Scientist: The target is the C-terminal domain of a TetR-type transcriptional regulator from Acinetobacter: MFITSFEEQNITYRSCSNLRIHLFQTLINFQRHIVLPQNAAFLRLILEQAQRNPALADYIIEQGPKHIQCSISNALTQAHDAGLINCPRPDFSAQFYFGIIRELEWRILMNMKVDEDEQETINYIHYCVDRFLDGHQ

The starting design is a 65-residue minibinder: MKLTEEEAYKELEKLAKELKKAIEEKDSDKILKTLKSISKILREYFGNFPGFYSIIDVFYEFSNN

Predicted complex (target, then binder):
């Protein structure tokens, strides 16, 4: 059995459509993962333990937020260098993109009722990715 | 010596059970140690590191599905 959530794809972006698909799919995969109640509960418990253990907190930051932002920043840099987008600050753009992940995470960790309408969440993700790319023309 | 894919899955199952026990005991040092071990196997045998949330998937697939 392939564990598809274990795969991190190194994508060389040859078109804006490939970049859009990657940005969209990253958010969809994150959303589908975090809406599972046991996954949200696991994350809350680990974050609680991290308050008491700085090494655990550093590990979570390095393996989660920092890793995702670096991966997105590298993808945006490649797309910019290829002339596919206008992204003079890939670091800031990656932080901006990560704000979408924070919104999705916040909805789940703080209020489980917002995940009841999966199609509207998918529509929101499309909207966010489209606005993000519109800002990089 | 590099593990086979089957050996890697068996080791992930063992580590997921250890992680479950560490969580029940609220042993944050053991949680960290076990997370690092899972992350290492994921990087070495399943390609690029998939991030912290993929470790959660391993935990639930192999410890209490």
């Amino acid at each position: 059995m392939f564990i598809t959530s274990f795969e991190e794809q190194n994508i060389t972006y040859r078109s804006c459509s490939n970049l859009r698909i990657h940005l969209f799919q990253t958010l969809i995969n994150f959303q589908r993962h975090i809406v599972l109640p046991q996954n949200a509960a696991f994350l809350r418990l680990i974050l609680e333990q991290a308050q008491r253990n700085p090494a655990l907190a550093d590990y979570i930051i390095e393996q989660g937020p920092k890793h995702i932002q670096c991966s997105i920043s590298n993808a945006l840099t490649q797309a910019h260098d290829a002339g596919l987008i206008n992204c003079p600050r890939p670091d800031f753009s990656a932080q901006f993109y990560f704000g979408i992940i924070r919104e999705l995470e916040w909805r789940i960790l703080m209020n489980m009722k917002v995940d009841e309408d999966e199609q509207e969440t998918i529509n929101y993700i499309h909207y966010c990715v489209d606005r993000f790319l519109d800002g990089h023309q | 010596m590099k593990l086979t894919e089957e050996e890697a899955y068996k080791e992930l199952e063992k580590l997921a059970k250890e992680l479950k026990k560490a969580i029940e005991e609220k042993d944050s040092d053991k949680i960290l140690k076990t997370l690092k071990s899972i992350s290492k196997i994921l990087r070495e045998y399943f390609g690029n590191f998939p991030g912290f949330y993929s470790i959660i998937d391993v935990f639930y697939e192999f410890s209490n599905n």

Where do they meet?

Colleague: Mostly along target helices. Binder helix 1 touches the target's Phe42, Leu45 and Ile46, helix 2 covers Asn53 through Tyr59, and helix 3 reaches Phe30, His33 and Phe42. The structures and all effects on binding come from prediction, not from laboratory measurement.

Scientist: The first binder mutant combines Tyr9 to Trp in helix 1 with Pro50 to Thr in a loop. How does it fare?

Colleague: It ranks about level with the start, which remains the running best. Both original residues only graze the target. Trp9 rests on the target's Phe2 and Ile3, and Thr50 hydrogen-bonds with target Phe6 and His67, but binder Tyr53 loses target His33.

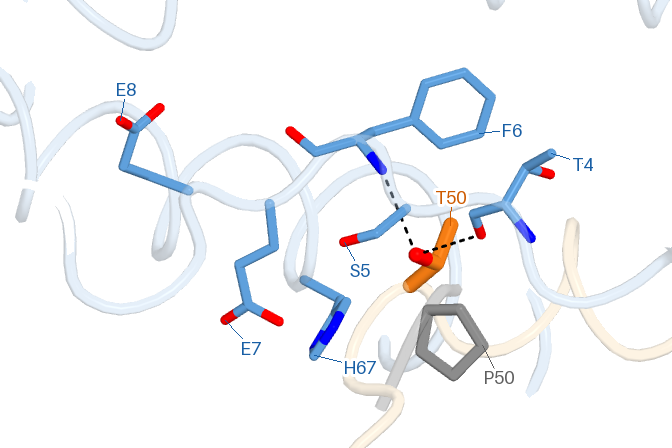
Pro50 to Thr near target Phe6, Glu7 and His67, with the old side chain gray, the new one orange and target residues blue. Each close-up shows one of several predicted models, with close polar atoms joined by dashes; some don't hold up in repeat predictions, and the text doesn't count them.

Scientist: What about Leu42 to Ile, in helix 2?

Colleague: The ranking hardly moves. Leucine has no lasting target contact, while isoleucine reaches the target's Ile3, apparently too little to matter.

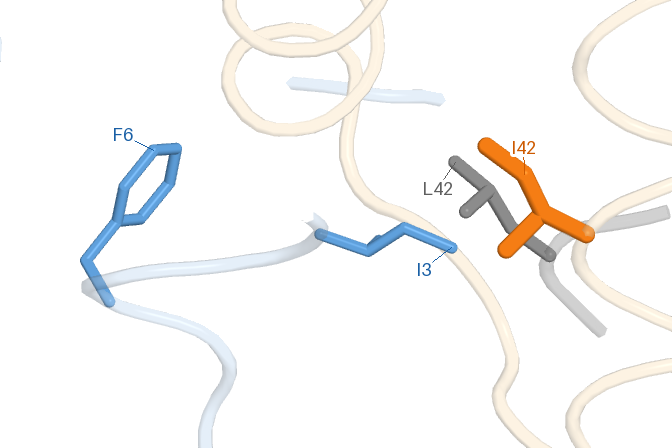
Leu42 to Ile beside target Ile3 and Phe6.

Scientist: And Asn48 to Asp, in the loop before helix 3?

Colleague: The calculation has no real preference. Neither residue holds steadily to the target, so the added charge seems to have little to act on.

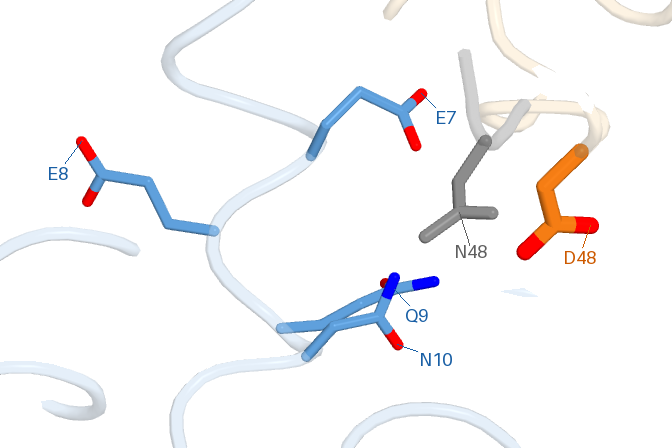
Asn48 to Asp near target Glu7, Glu8, Gln9 and Asn10.

Scientist: Phe59 to Tyr, in helix 3?

Colleague: That mutant is predicted to bind far better and becomes the running best. Either ring lies against the target's Phe42. Elsewhere, binder Phe52 also reaches Phe42, and the backbones of binder Phe52 and Tyr53 gain hydrogen bonds to target Glu7, though Tyr53 no longer rests on His33. The helix may seat better, but the new hydroxyl has no evident partner to explain it.

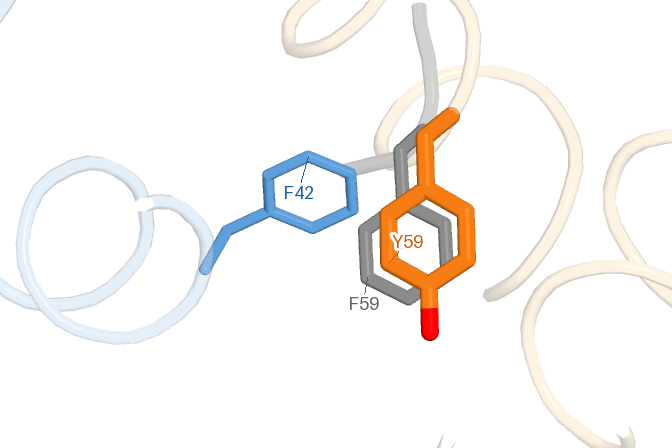
Phe59 to Tyr beside target Phe42.

Scientist: Building on that, what does Ile56 to Met do in the same helix?

Colleague: It ranks lower. Methionine keeps isoleucine's contacts with the target's His33, Asn39 and Phe42 and adds Leu43, but binder Ser54 loses its hydrogen bonds to target Thr4. A compact, branched side chain may fit here better than a long, flexible one.

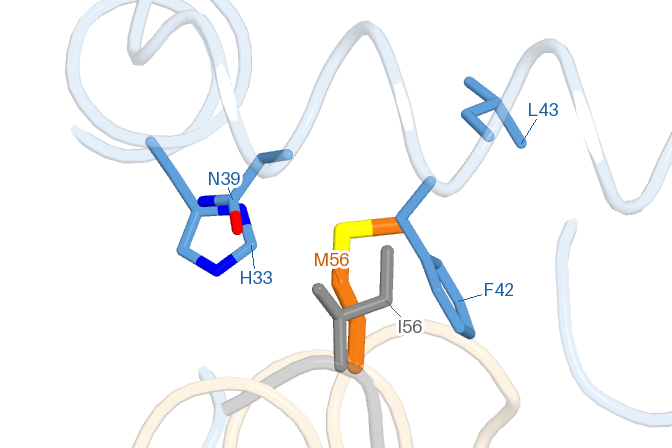
Ile56 to Met among target His33, Asn39, Phe42 and Leu43.

Scientist: Suppose Ile56 to Met comes with Gly51 to Asn, in the loop.

Colleague: The pair is strongly disfavored by the calculation. Met56 sits as before, and Asn51, like glycine, only brushes the target. Binder backbone hydrogen bonds to target His67 and Glu7 disappear. The drop exceeds that of Met56 alone, suggesting the loop needs glycine's small size or backbone freedom.

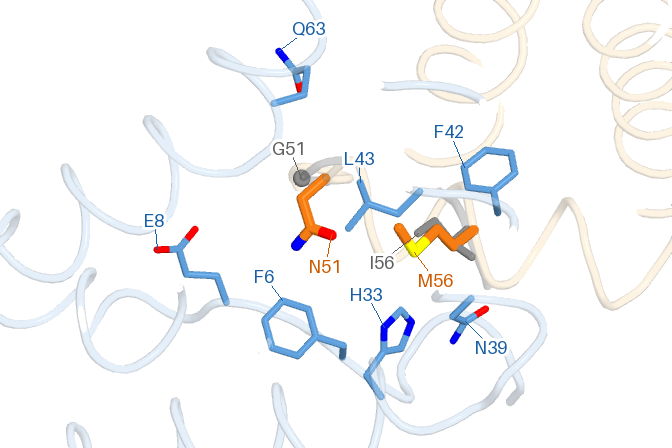
Ile56 to Met and Gly51 to Asn, with target Phe6, His33, Phe42 and Gln63.

Scientist: How about Tyr53 to Met, in helix 3?

Colleague: It is predicted to bind worse. The tyrosine nestles among the target's Phe6, Glu7, Phe30, Gly64 and Ile68 and hydrogen-bonds to Glu105. Methionine touches only Phe30 and His33, and binder Ser54 loses its bonds to target Thr4 and Glu7. The pocket probably suits a broad ring.

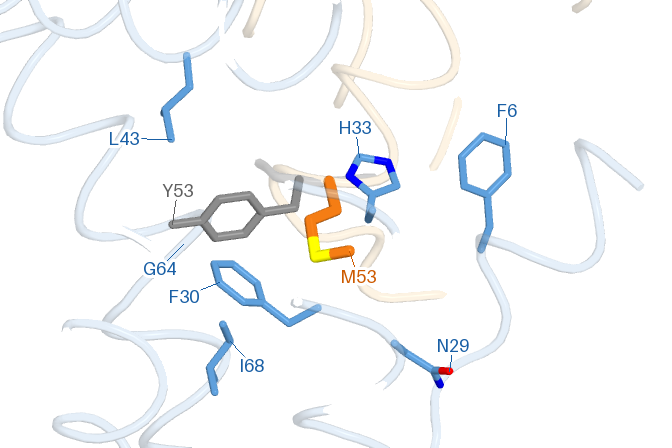
Tyr53 to Met among target Phe6, Phe30, His33 and Ile68.

Scientist: And Lys26 to Gly, in the loop after helix 1, together with Ile56 to Met?

Colleague: This mutant ranks below the running best. Position 26 skims the target's Gln49 either way. Met56 adds target Ile34 and Leu43, but binder backbone bonds to target Glu7 are lost. The outcome resembles that of Met56 alone, making it the likelier cause.

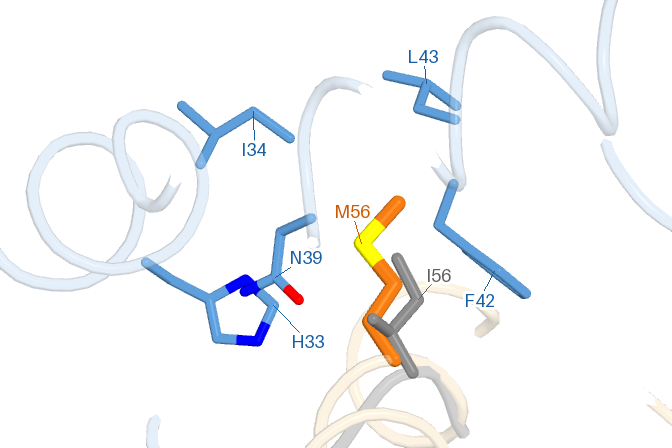
Ile56 to Met beside target His33, Ile34, Phe42 and Leu43.

Scientist: What happens with Gly51 to Asn plus Tyr60 to Asn, in helix 3?

Colleague: The calculation disfavors them. Asn51 leans on the target's His67. Asn60 gives up tyrosine's contact with target Phe42 and its bond to the Gln38 backbone, bonding to Asn39 instead. Binder backbone bonds to target Glu7 vanish again, but this mutant cannot separate the two swaps.

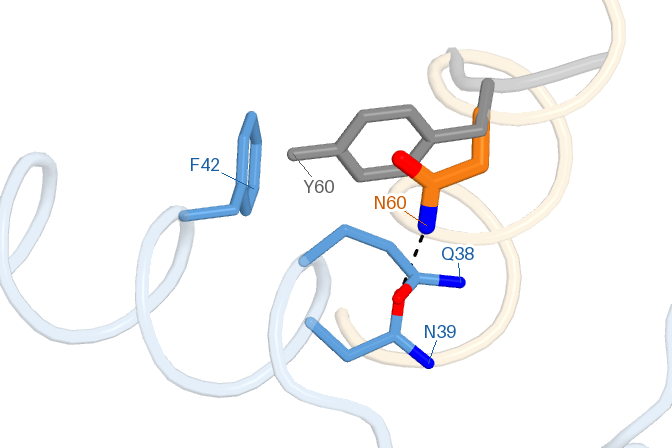
Tyr60 to Asn beside target Gln38, Asn39 and Phe42.

Scientist: Leu35 to Met, in helix 2?

Colleague: It ranks lower. Methionine keeps leucine's contact with the target's Tyr59 and adds Ile46, yet binder backbone bonds to target His67 and Glu7 are lost. Perhaps the longer side chain nudges the binder out of position.

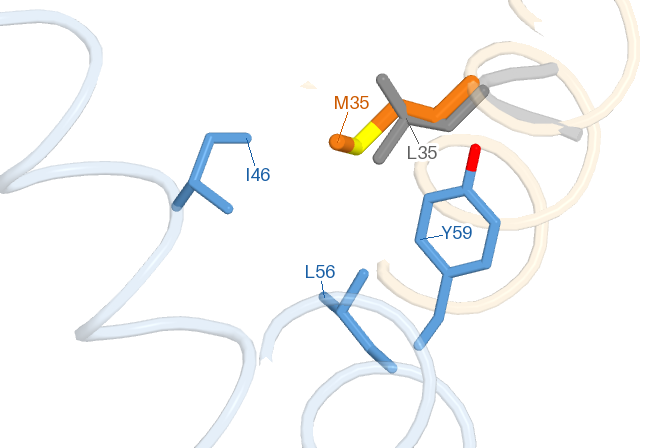
Leu35 to Met among target Ile46, Leu56 and Tyr59.

Scientist: What if Tyr60 to Asn is paired with the loop swap Pro50 to Gly?

Colleague: That mutant is predicted to bind better, and both swaps enter the running best. Asn60 again trades target Phe42 for a hydrogen bond to Asn39. Gly50, like proline, makes only glancing contact. Binder Leu12 and Asn48 now engage target Phe2, and binder Asp57 bonds to Thr4, although some other hydrogen bonds go. A more flexible loop might accommodate the target's N-terminal stretch, but neither swap can be credited alone.

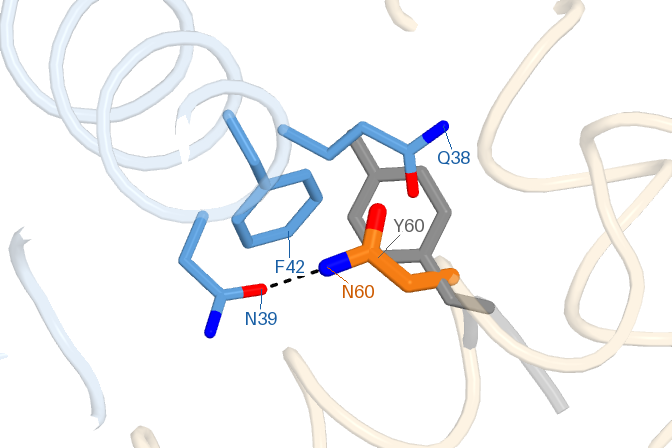
Tyr60 to Asn with target Gln38, Asn39 and Phe42.

Scientist: How does Tyr53 to Met fare in this background?

Colleague: It is disfavored here too. Methionine retains the target's Phe6, Phe30 and His33 but loses Glu7, Gly64, Ile68 and the bond to Glu105. Again, it seems unable to fill the ring's space.

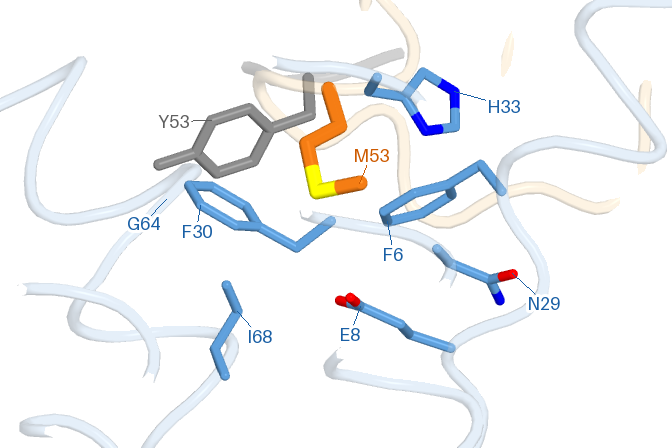
Tyr53 to Met near target Phe6, Phe30, Gly64 and Ile68.

Scientist: And Asp57 to Leu, one turn along helix 3?

Colleague: It ranks higher and joins the running best. Aspartate hydrogen-bonds to the target's Thr4 and His33, whereas leucine lies against His33 and Ile34. Binder Tyr53 and Ile56 also gain target Ile34, while a few contacts elsewhere lapse. A continuous nonpolar patch plausibly outweighs polar bonds for which water can compete.

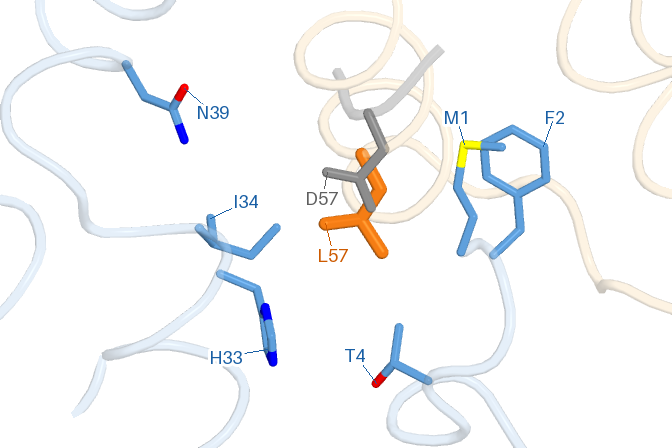
Asp57 to Leu near target Thr4, His33 and Ile34.

Scientist: Back in helix 2, Leu35 to Glu?

Colleague: It is predicted to bind far worse. Leucine sits against the target's Ile46 and Tyr59, and with glutamate the calculation cannot place the binder reliably. Burying a charge on that greasy surface is the likely problem.

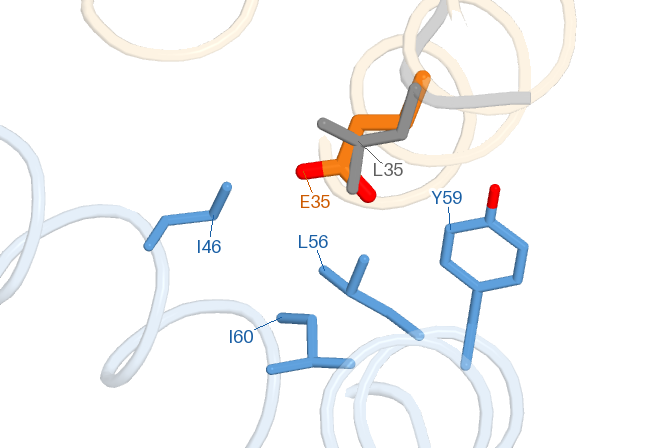
Leu35 to Glu, laid onto the earlier design's pose, with target Ile46, Leu56, Tyr59 and Ile60.

Scientist: Tyr9 to Phe in helix 1, with Glu61 to Arg in helix 3?

Colleague: The ranking is essentially unchanged, so neither is kept. Tyr9 touches the target's Phe2 and Glu61 its Met1, while their replacements make no lasting contact. Those contacts at the target's tip look dispensable.

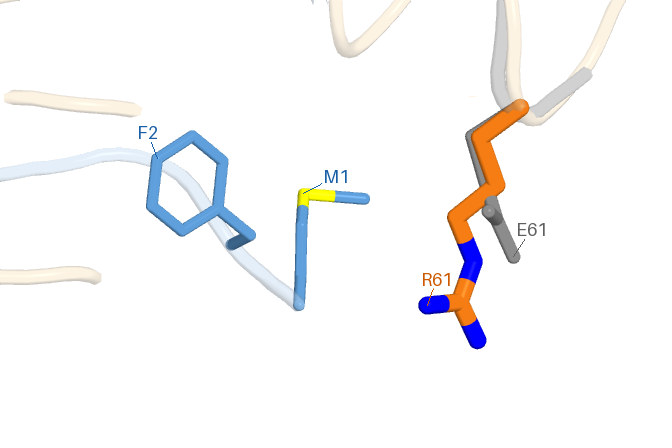
Glu61 to Arg near target Met1 and Phe2.

Scientist: What about Leu32 to Phe, in helix 2?

Colleague: The calculation disfavors it. Both side chains meet the target's Ala55, Leu56 and Tyr59, so the contacts don't explain the drop. The ring may simply fit less comfortably.

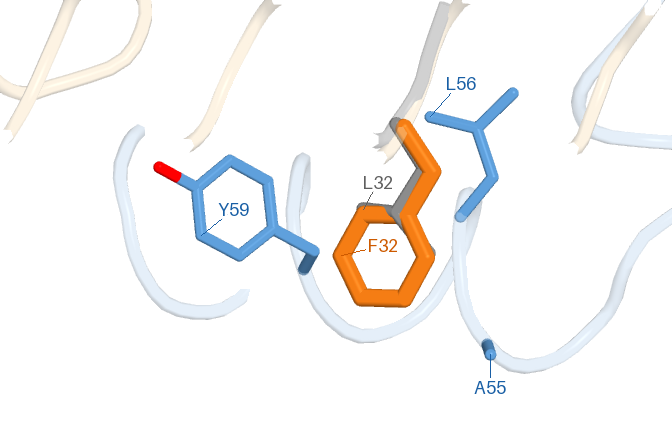
Leu32 to Phe against target Ala55, Leu56 and Tyr59.

Scientist: Lys26 to Gly by itself?

Colleague: It ranks about the same and isn't carried forward. Lysine now rests on the target's Gln49 and glycine only skims it, so that contact seems to contribute little.

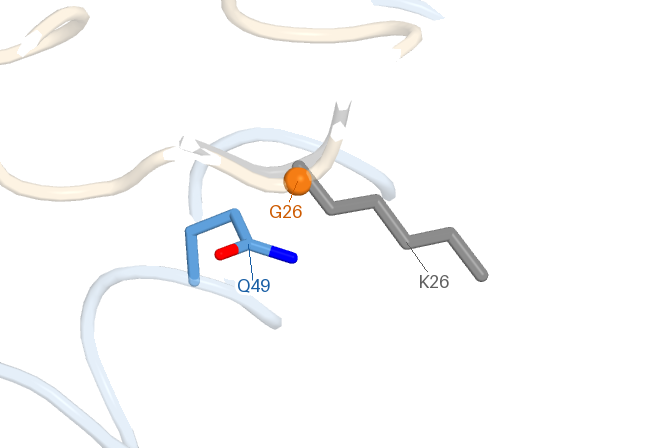
Lys26 to Gly beside target Gln49.

Scientist: Asn64 to Gly, near the end of helix 3?

Colleague: Predicted binding stays much the same. Asparagine only brushes the target's Gln38, leaving little for glycine to lose.

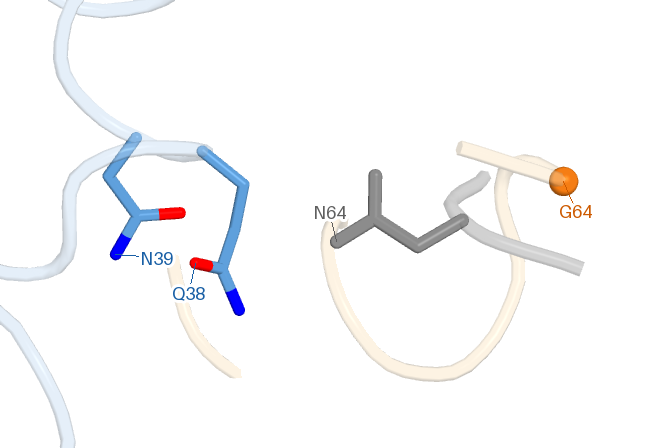
Asn64 to Gly near target Gln38 and Asn39.

Scientist: And Ile23 to Thr in helix 1, with Leu32 to Ile?

Colleague: The mutant ranks lower. Thr23 still touches the target's Phe42 and Leu45, but is smaller and more polar. Ile32 keeps target Ala55 and Leu56 while losing Tyr59, and binder Ile56 slips off target Phe42. Either swap could be responsible.

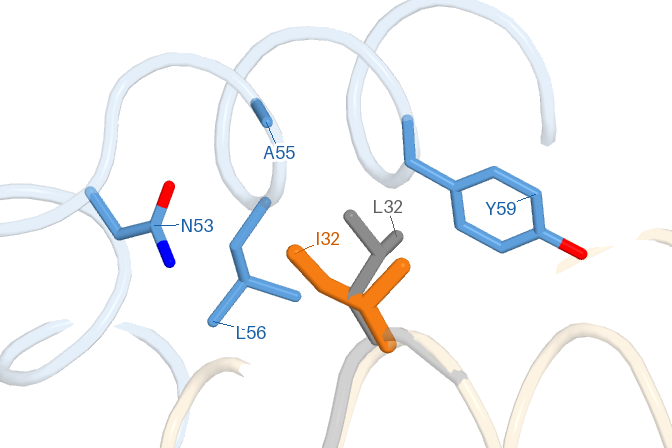
Leu32 to Ile near target Asn53, Ala55, Leu56 and Tyr59.

Scientist: So which design comes out on top?

Colleague: The one carrying Phe59 to Tyr, Pro50 to Gly, Tyr60 to Asn and Asp57 to Leu. It is predicted to bind far better than the start, with a confidently modelled interface: MKLTEEEAYKELEKLAKELKKAIEEKDSDKILKTLKSISKILREYFGNFGGFYSIILVYNEFSNN

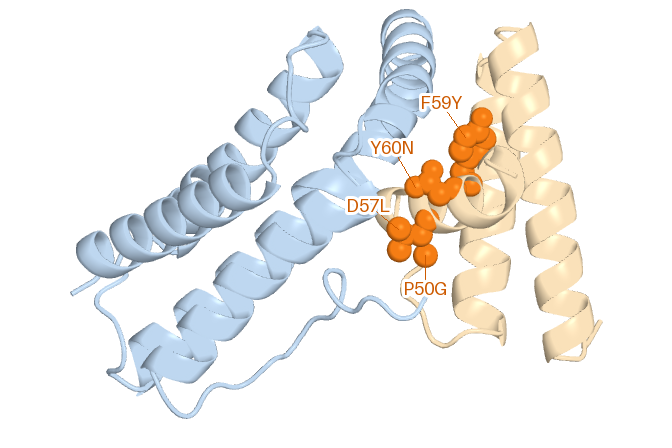
The final complex, with the target pale blue, the binder pale orange and side chains that differ from the start as orange spheres.

Scientist: What does this target want from a binder?

Colleague: The predictions favor closely fitted nonpolar side chains on two helices. On binder helix 2, leucines at 32 and 35 cover the target's Ile46, Leu56 and Tyr59. On helix 3, they favor Tyr53 in the pocket by target Phe30 and Ile68, Ile56 and Leu57 against target Ile34, and Tyr59 on target Phe42. Binder Leu19, Ile23 and Phe52 also surround that Phe42, though none is varied alone.

They favor keeping Gly51, near the binder's hydrogen bonds to target Glu7, and favor Gly50 and Asn60 as a pair. Binder positions 9, 26, 42, 48, 61 and 64 tolerate the swaps tried. Above all, the predictions argue against glutamate at 35, and also against methionine at 35, 53 or 56 and phenylalanine at 32, even where the replacement touches more of the target.